# Nanobody variants against Helicobacter pylori dUTPase

A loop tyrosine, flanked by an aspartate and an arginine, marks this site on Helicobacter pylori deoxyuridine 5'-triphosphate nucleotidohydrolase (dUTPase). The site's strands present valine, leucine, isoleucine and lysine side chains. None of these nanobodies has been made or assayed, and all structures and outcomes are computed.

Target sequence: MKIKIQKIHPNALIPKYQTDGSSGFDLHAVEEVMIKPHSVGLVKIGICLSLEVGYELQVRTRSGLALNHQVMVLNSPGTVDNDYRGEIKVILANLSDKDFKVQVGDRIAQGVVQKTYKAEFIECEQLDETSRGSGGFGSTGVSKA

Starting nanobody: QVQLQESGGGLVQAGGSLRLSCTTSGFTFSISIDSWFRQAPGEEREFVGAIISGYDVTDYADSVKGRFTISRDNAKNTFYLQMNSLKTEDTAVYYCAKGNLGFFSEEAKSYDYWGQGTQVTVSS

Predicted complex (target, then binder):
Amino acid sequence: MKIKIQKIHPNALIPKYQTDGSSGFDLHAVEEVMIKPHSVGLVKIGICLSLEVGYELQVRTRSGLALNHQVMVLNSPGTVDNDYRGEIKVILANLSDKDFKVQVGDRIAQGVVQKTYKAEFIECEQLDETSRGSGGFGSTGVSKA
Amino acid sequence: QVQLQESGGGLVQAGGSLRLSCTTSGFTFSISIDSWFRQAPGEEREFVGAIISGYDVTDYADSVKGRFTISRDNAKNTFYLQMNSLKTEDTAVYYCAKGNLGFFSEEAKSYDYWGQGTQVTVSS
Repeated sequence: MKIKIQKIHPNALIPKYQTDGSSGFDLHAVEEVMIKPHSVGLVKIGICLSLEVGYELQVRTRSGLALNHQVMVLNSPGTVDNDYRGEIKVILANLSDKDFKVQVGDRIAQGVVQKTYKAEFIECEQLDETSRGSGGFGSTGVSKA
Repeated sequence: QVQLQESGGGLVQAGGSLRLSCTTSGFTFSISIDSWFRQAPGEEREFVGAIISGYDVTDYADSVKGRFTISRDNAKNTFYLQMNSLKTEDTAVYYCAKGNLGFFSEEAKSYDYWGQGTQVTVSS
């Protein structure tokens, strides 16, 4: 699919998928940020996206940051709605005992474009039984109490 | 019920300073995004800046960077907007808002709780 992208910072980079099989594209920092141990930092990506109706952007932790630095996206997955036009900004949490320095151009998160579905909720008094209703055969609704 | 109330608005000359306060009640989350927006006549609400509660992590609109500062006083359940080097284009109704941490947003629709607004007028 094609997504319109606007760079709003001179250091912004257009995201790329690392491999043809990659589910996510890298998000690159446009400014330096020092993140203290056991604290958070706000990292600007310098881009704005135009997503189509029925899609969202999920901002996820990069596995290399989690494994090697104990750094994660605090609100992973960060949900960017299709009608958001502001700058993509990432909240990183540093769970380690060491300072984590973000440098310009560092790949500090990944973006995953995801199709979304709107639910229509239909209230009912009881739900149908299933074979998975073990310990709750004949119970009303999803509650086992 | 979560309630927000702004105070500290008024008339000030260009180049002057003003401090707005937002007093909150009924909010029990340890982490939130505490933000300021403003609205000039005939315009939509515009992001001014925000602070992530519990951390010294702030962000500001480009138009106010270096002039405005957001801070908090947890003991008073209050957060502030210190406005320095005021310009006539800063004239607006200023609103405080609180949102849960879904993602950091510059858009008013992402915030759940709002104050009533306080007028700031900057004269030449």

Numbering is sequential along each chain and follows no antibody scheme. Each mutant is compared with the parent sequence, the best design up to that point.

## Tyr55His

The binder's Tyr55, in CDR2, rests against target Ser39 and Val40. Engineered into the parent sequence, Tyr55His loosens predicted binding. The mutant has no reliable pose, so its contacts cannot supply a reason, and tyrosine stays.

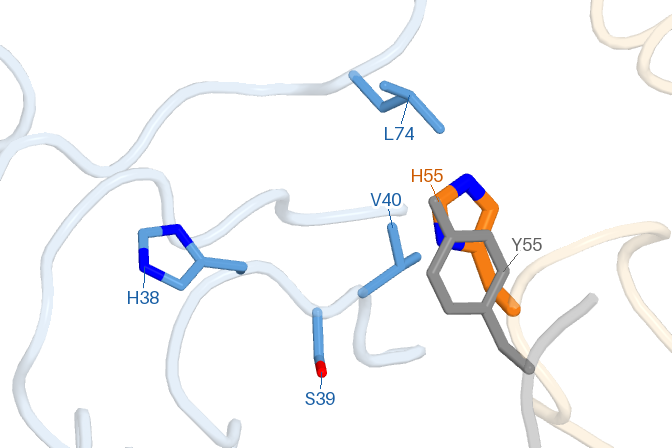
Tyr55His, with the old side chain in gray, the new one in orange, and target His38, Ser39, Val40 and Leu74 in blue. Throughout, dashed lines are the polar contacts of just the one model drawn; only those that persist from model to model count as bonds in the text.

## Gly102Arg, Phe104Trp and Ser110Glu

In the binder's CDR3, Gly102 makes a backbone hydrogen bond to target Asn75, Phe104 lies on target Leu42, Lys89 and Ile91, and Ser110 has no steady partner. Against the parent sequence, the triple mutant is predicted to bind more strongly, and all three substitutions are carried forward.

Arg102 keeps the Asn75 bond, lies against target Thr79 with a backbone-to-backbone hydrogen bond, and forms a salt bridge with target Asp81. Trp104 covers Leu42 and Lys89, while Glu110 sits near the like charges of target Asp81 and Asp83. Binder Glu106 is no longer close to target Glu87. The arginine's added bonds plausibly help, but this mutant cannot separate the contributions.

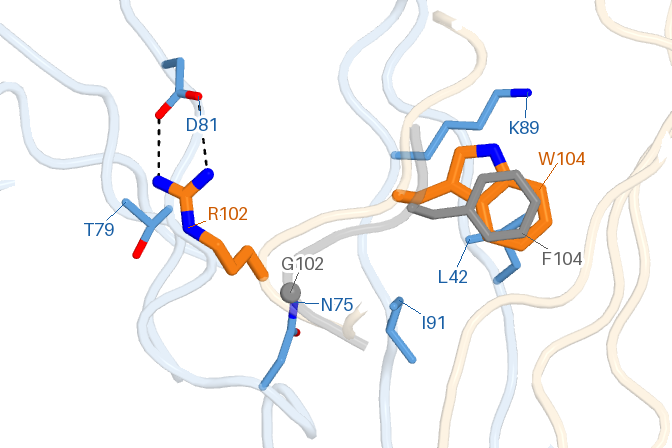
Phe104Trp and Gly102Arg with target Leu42, Asn75, Thr79, Asp81, Lys89 and Ile91.

## Phe103His, Glu107Tyr and Lys109Gln

CDR3's Phe103 nestles against target Thr79, Val80 and Tyr84. Binder Glu107 contacts Tyr84 and hydrogen-bonds to the backbone of target Arg85, while binder Lys109 forms a salt bridge with target Asp83 and bonds to its backbone. Carrying these substitutions, the binder forms a weaker predicted interaction than the parent sequence, which is retained.

His103 and Tyr107 keep the old partners, and Tyr107 also leans on Arg85, but Gln109 only grazes Asp83. The lost charge pair or the more polar ring at 103 could be responsible.

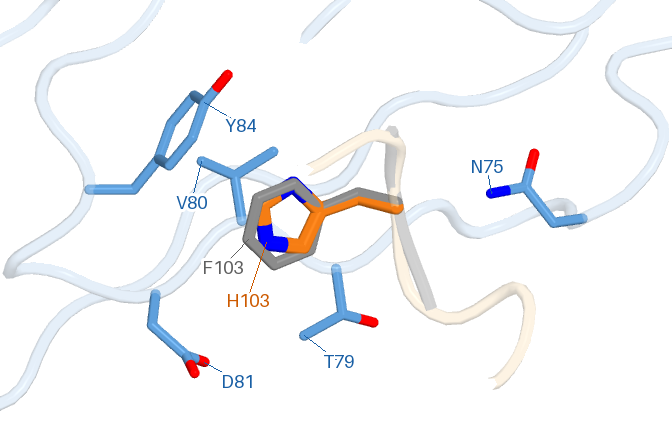
Phe103His with target Asn75, Thr79, Val80, Asp81 and Tyr84.

## Ser105Ala

Ser105, in CDR3, just brushes target Tyr84. Predicted affinity after Ser105Ala is improved, and alanine joins the parent sequence. Its contact with Tyr84 is equally faint, so the contacts do not explain the gain.

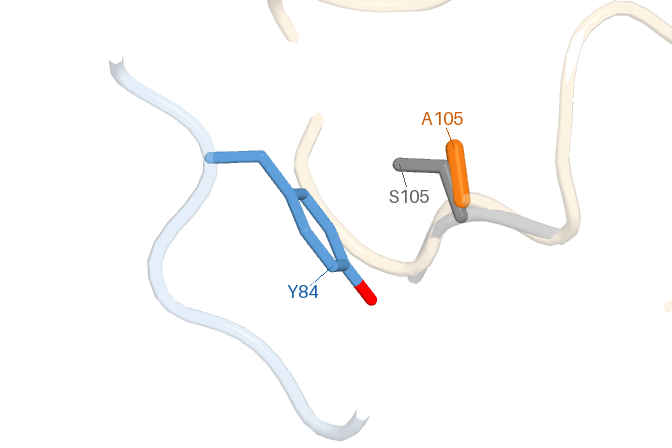
Ser105Ala beside target Tyr84.

## Trp104Leu

The binder's Trp104 lies across target Leu42 and Lys89. Introduced into the binder, Trp104Leu severely compromises predicted affinity and is dropped. No dependable pose emerges. Since phenylalanine and tryptophan both settle here, this strand surface probably favors a broad aromatic face that leucine cannot offer.

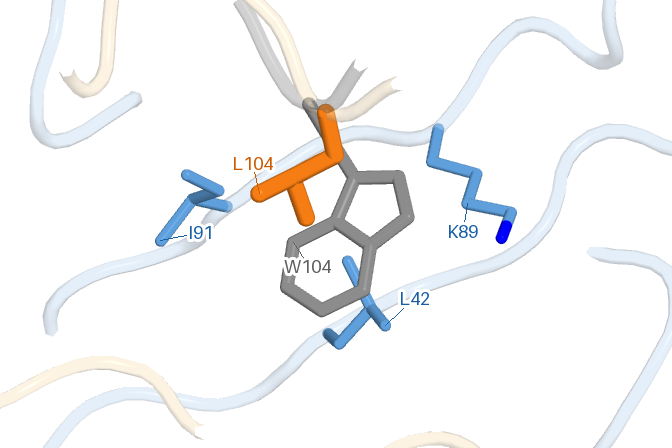
Trp104Leu with target Leu42, Lys89 and Ile91.

## Val57Phe, Glu106Ile and Lys109Phe

CDR2's Val57 sits on target Val40, Gly41 and Leu42. In CDR3, Glu106 pairs with target Lys89, and Lys109 lies against target Asp83 and bonds to its backbone. Engineered into the parent sequence, these substitutions greatly loosen predicted binding, and none is kept.

The binder cannot be placed with confidence. Crowding at 57 and the loss of polar bonds at 106 and 109 are all possible causes.

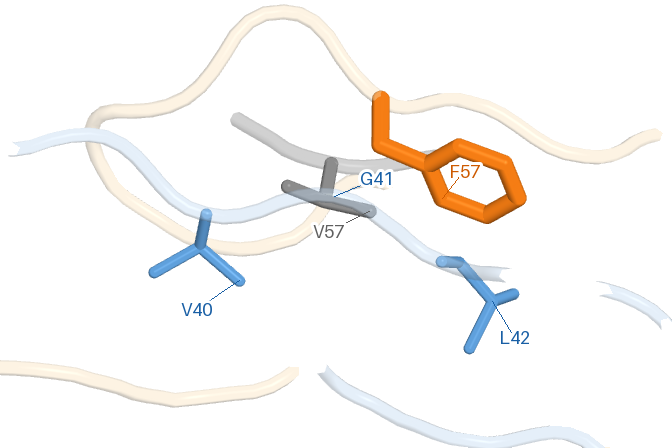
Val57Phe with target Val40, Gly41 and Leu42.

## Val57Tyr, Asp59Tyr and Glu106Ser

Binder Val57 and Glu106 start with the same partners as above. CDR2's Asp59 touches target Leu42 and forms salt bridges with target Lys44 and Lys89. Against the parent sequence, this mutant's computed binding is far weaker, and it is set aside.

Its pose is uncertain. Removing the carboxylates that face the target's lysines is a likely cost, though the larger ring at 57 may also matter.

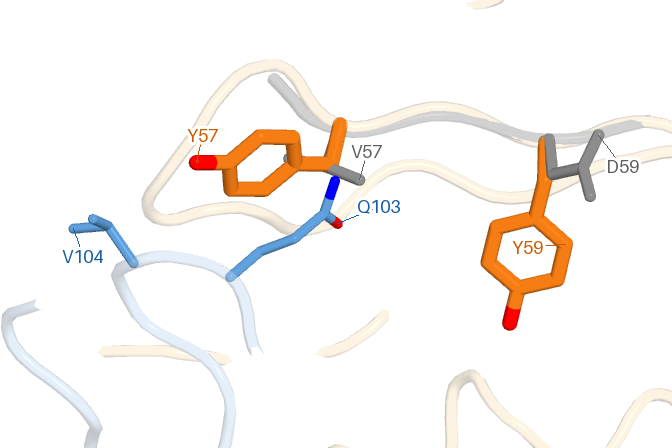
Val57Tyr and Asp59Tyr, with the old binder laid onto the new pose, near the target's Gln103 and Val104.

## Tyr55Ile, Asp59Trp and Trp104Asp

Binder Tyr55 now rests on target Val40 and Leu74. Binder Asp59 bridges target Lys44 and Lys89, and binder Trp104 covers target Leu42 and Lys89. Carrying all three substitutions, the binder is expected to interact far more weakly than the parent sequence, which stands.

No trustworthy pose results. Given Trp104Leu, losing the aromatic ring at 104 might suffice, but the other changes cannot be excluded.

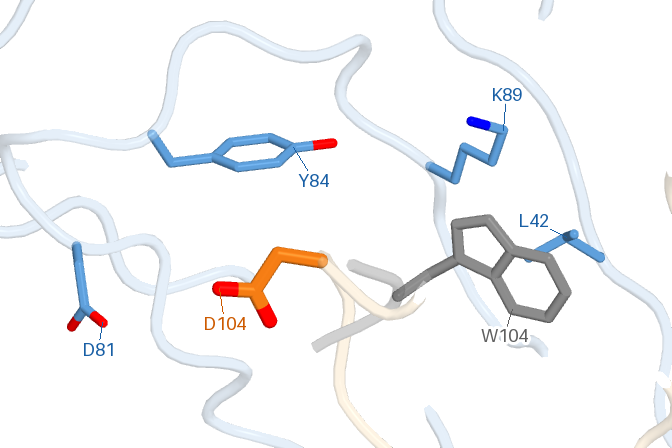
Trp104Asp with target Leu42, Asp81, Tyr84 and Lys89.

## Tyr55Phe, Asp59Tyr and Glu106Leu

This mutant removes the hydroxyl of binder Tyr55, whose side chain meets target Val40 and Leu74. It also replaces binder Asp59 and Glu106, the partners of the target's lysines. Modelled affinity after these substitutions is sharply reduced, and they are discarded.

The pose is again unreliable. The shared loss of Asp59 and Glu106 here and in an earlier mutant suggests that charge pairing matters, although neither acid is changed alone.

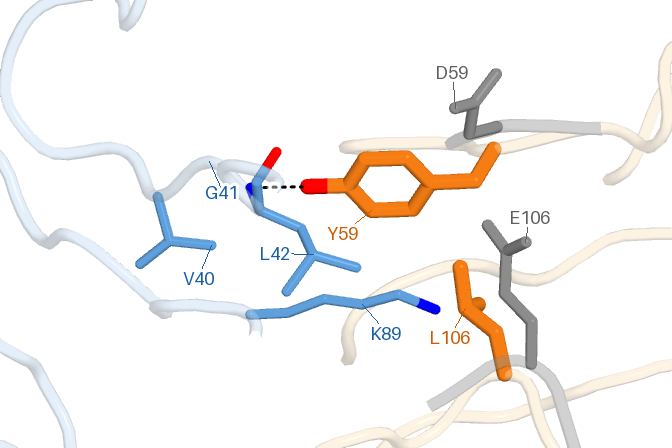
Asp59Tyr and Glu106Leu, with the old binder laid onto the new pose, alongside target Val40, Gly41, Leu42 and Lys89.

## Phe103Trp

The binder's Phe103 meets target Thr79, Val80 and Tyr84. Introduced alone, Phe103Trp gives a much poorer predicted affinity, so phenylalanine remains. There is no convincing pose to inspect, but the indole may be too large for the space beside Tyr84.

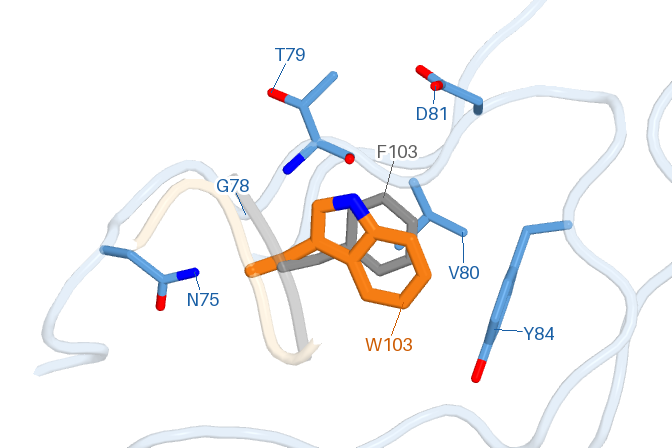
Phe103Trp with target Asn75, Gly78, Thr79, Val80, Asp81 and Tyr84.

## Ile52Leu

Ile52, in CDR2, leans on target Ile91. Engineered into the parent sequence, Ile52Leu tightens predicted binding and is carried forward.

Leu52 makes only glancing contact with target Val40, Leu74 and Ile91, and binder Leu101 no longer packs against Ile91. These contacts offer no clear reason for the improvement.

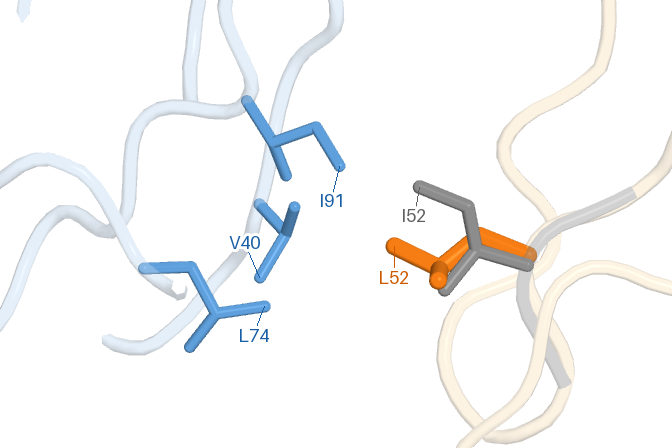
Ile52Leu with target Val40, Leu74 and Ile91.

## Phe103Arg

Here a flexible cation replaces the binder's ring against target Thr79, Val80 and Tyr84. Compared with the parent sequence, Phe103Arg is predicted to bind far more weakly, and it is not kept.

Arg103 still touches Val80 and Tyr84, hydrogen-bonds to the Thr79 backbone and forms a salt bridge with target Asp81. Elsewhere, binder Lys109 trades packing for a salt bridge with target Asp83. Binder Trp104 loses a contact with target Ile91 present in the parent, and binder Glu107 loses its bond to target Arg85. The added polar bonds apparently cannot replace the phenyl ring's fit.

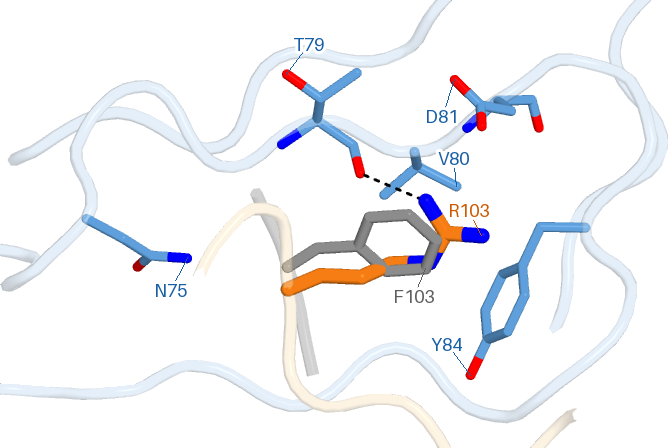
Phe103Arg with target Asn75, Thr79, Val80, Asp81 and Tyr84.

## Tyr55Arg

In the current parent, binder Tyr55 rests on target Val40. Carrying Tyr55Arg, the binder forms a weaker modelled interaction, so tyrosine is retained.

Arg55 still reaches Val40, but binder Asp59 loses its salt bridge with target Lys44. Together with Tyr55His, this suggests that a large, uncharged ring suits this hydrophobic spot.

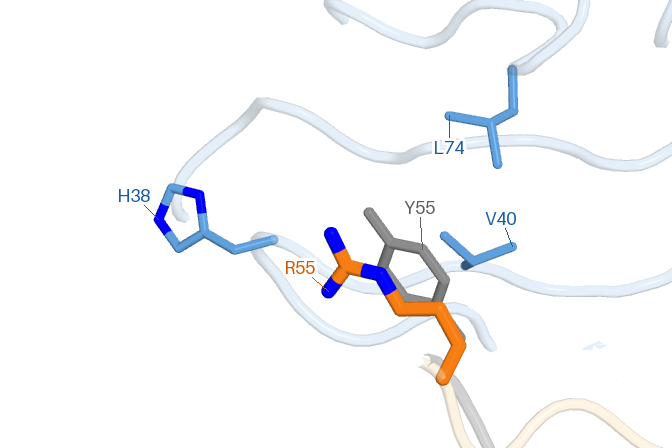
Tyr55Arg with target His38, Val40 and Leu74.

## Gly54Arg

CDR2's Gly54 makes no lasting contact with the target. Predicted affinity after Gly54Arg is essentially unchanged, and the parent sequence keeps glycine. Arg54 finds no steady partner either, which probably explains the tolerance.

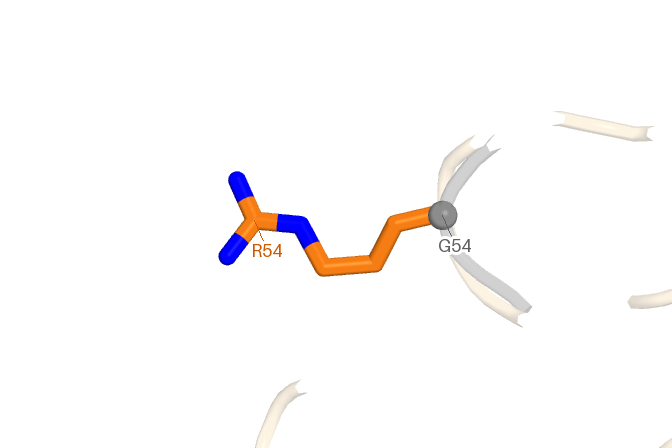
Gly54Arg, with no target residue close enough to be drawn.

## Arg102Gly, Lys109Ser and Glu110Ser

Binder Arg102 bonds to target Asn75, Thr79 and Asp81. Binder Lys109 engages target Asp83, and binder Glu110 lies against Asp81 despite their like charges. Introduced together, the substitutions heavily compromise expected affinity and are rejected.

No pose is well supported. Shortening these side chains probably strips CDR3 of its contacts with the target's acidic loop, though no single change can be blamed.

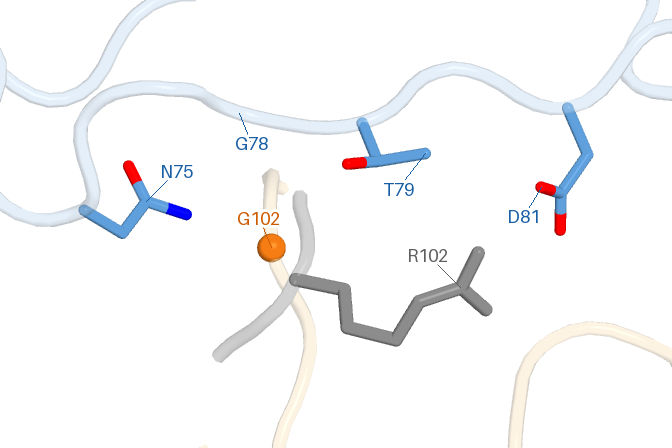
Arg102Gly with target Asn75, Gly78, Thr79 and Asp81.

## What this target wants from a binder

The best design carries Ile52Leu, Gly102Arg, Phe104Trp, Ser105Ala and Ser110Glu. Its predicted binding is far better than the starting nanobody's, and its interface is modelled with moderate confidence.

Best sequence: QVQLQESGGGLVQAGGSLRLSCTTSGFTFSISIDSWFRQAPGEEREFVGAILSGYDVTDYADSVKGRFTISRDNAKNTFYLQMNSLKTEDTAVYYCAKGNLRFWAEEAKEYDYWGQGTQVTVSS

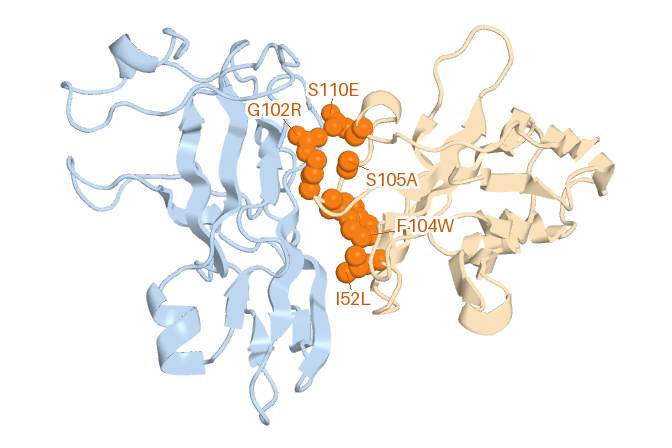
The whole final complex, with the target in pale blue, the binder in pale orange and the side chains that differ from the start as orange spheres.

The predictions favor an aromatic core in CDR3, with phenylalanine at 103 against target Thr79, Val80 and Tyr84, and a broad ring at 104 over target Leu42, Lys89 and Ile91. Single substitutions also favor binder Tyr55 on target Val40 and, for less evident reasons, binder Leu52 and Ala105.

Around that core, the predictions favor complementary charges, with binder Asp59 and Glu106 facing the target's lysines, and binder Arg102 and Lys109 facing target Asp81 and Asp83. This evidence comes from combined substitutions, as does the support for the binder's compact Val57 and for Glu107. Binder Lys65 and Glu110 remain near like charges, at an unknown cost.

The predictions argue against tryptophan or arginine at binder position 103, a nonaromatic residue at 104, and histidine or arginine at 55. Less directly, they discourage adding bulk at 57 or exchanging the complementary charges for neutral side chains.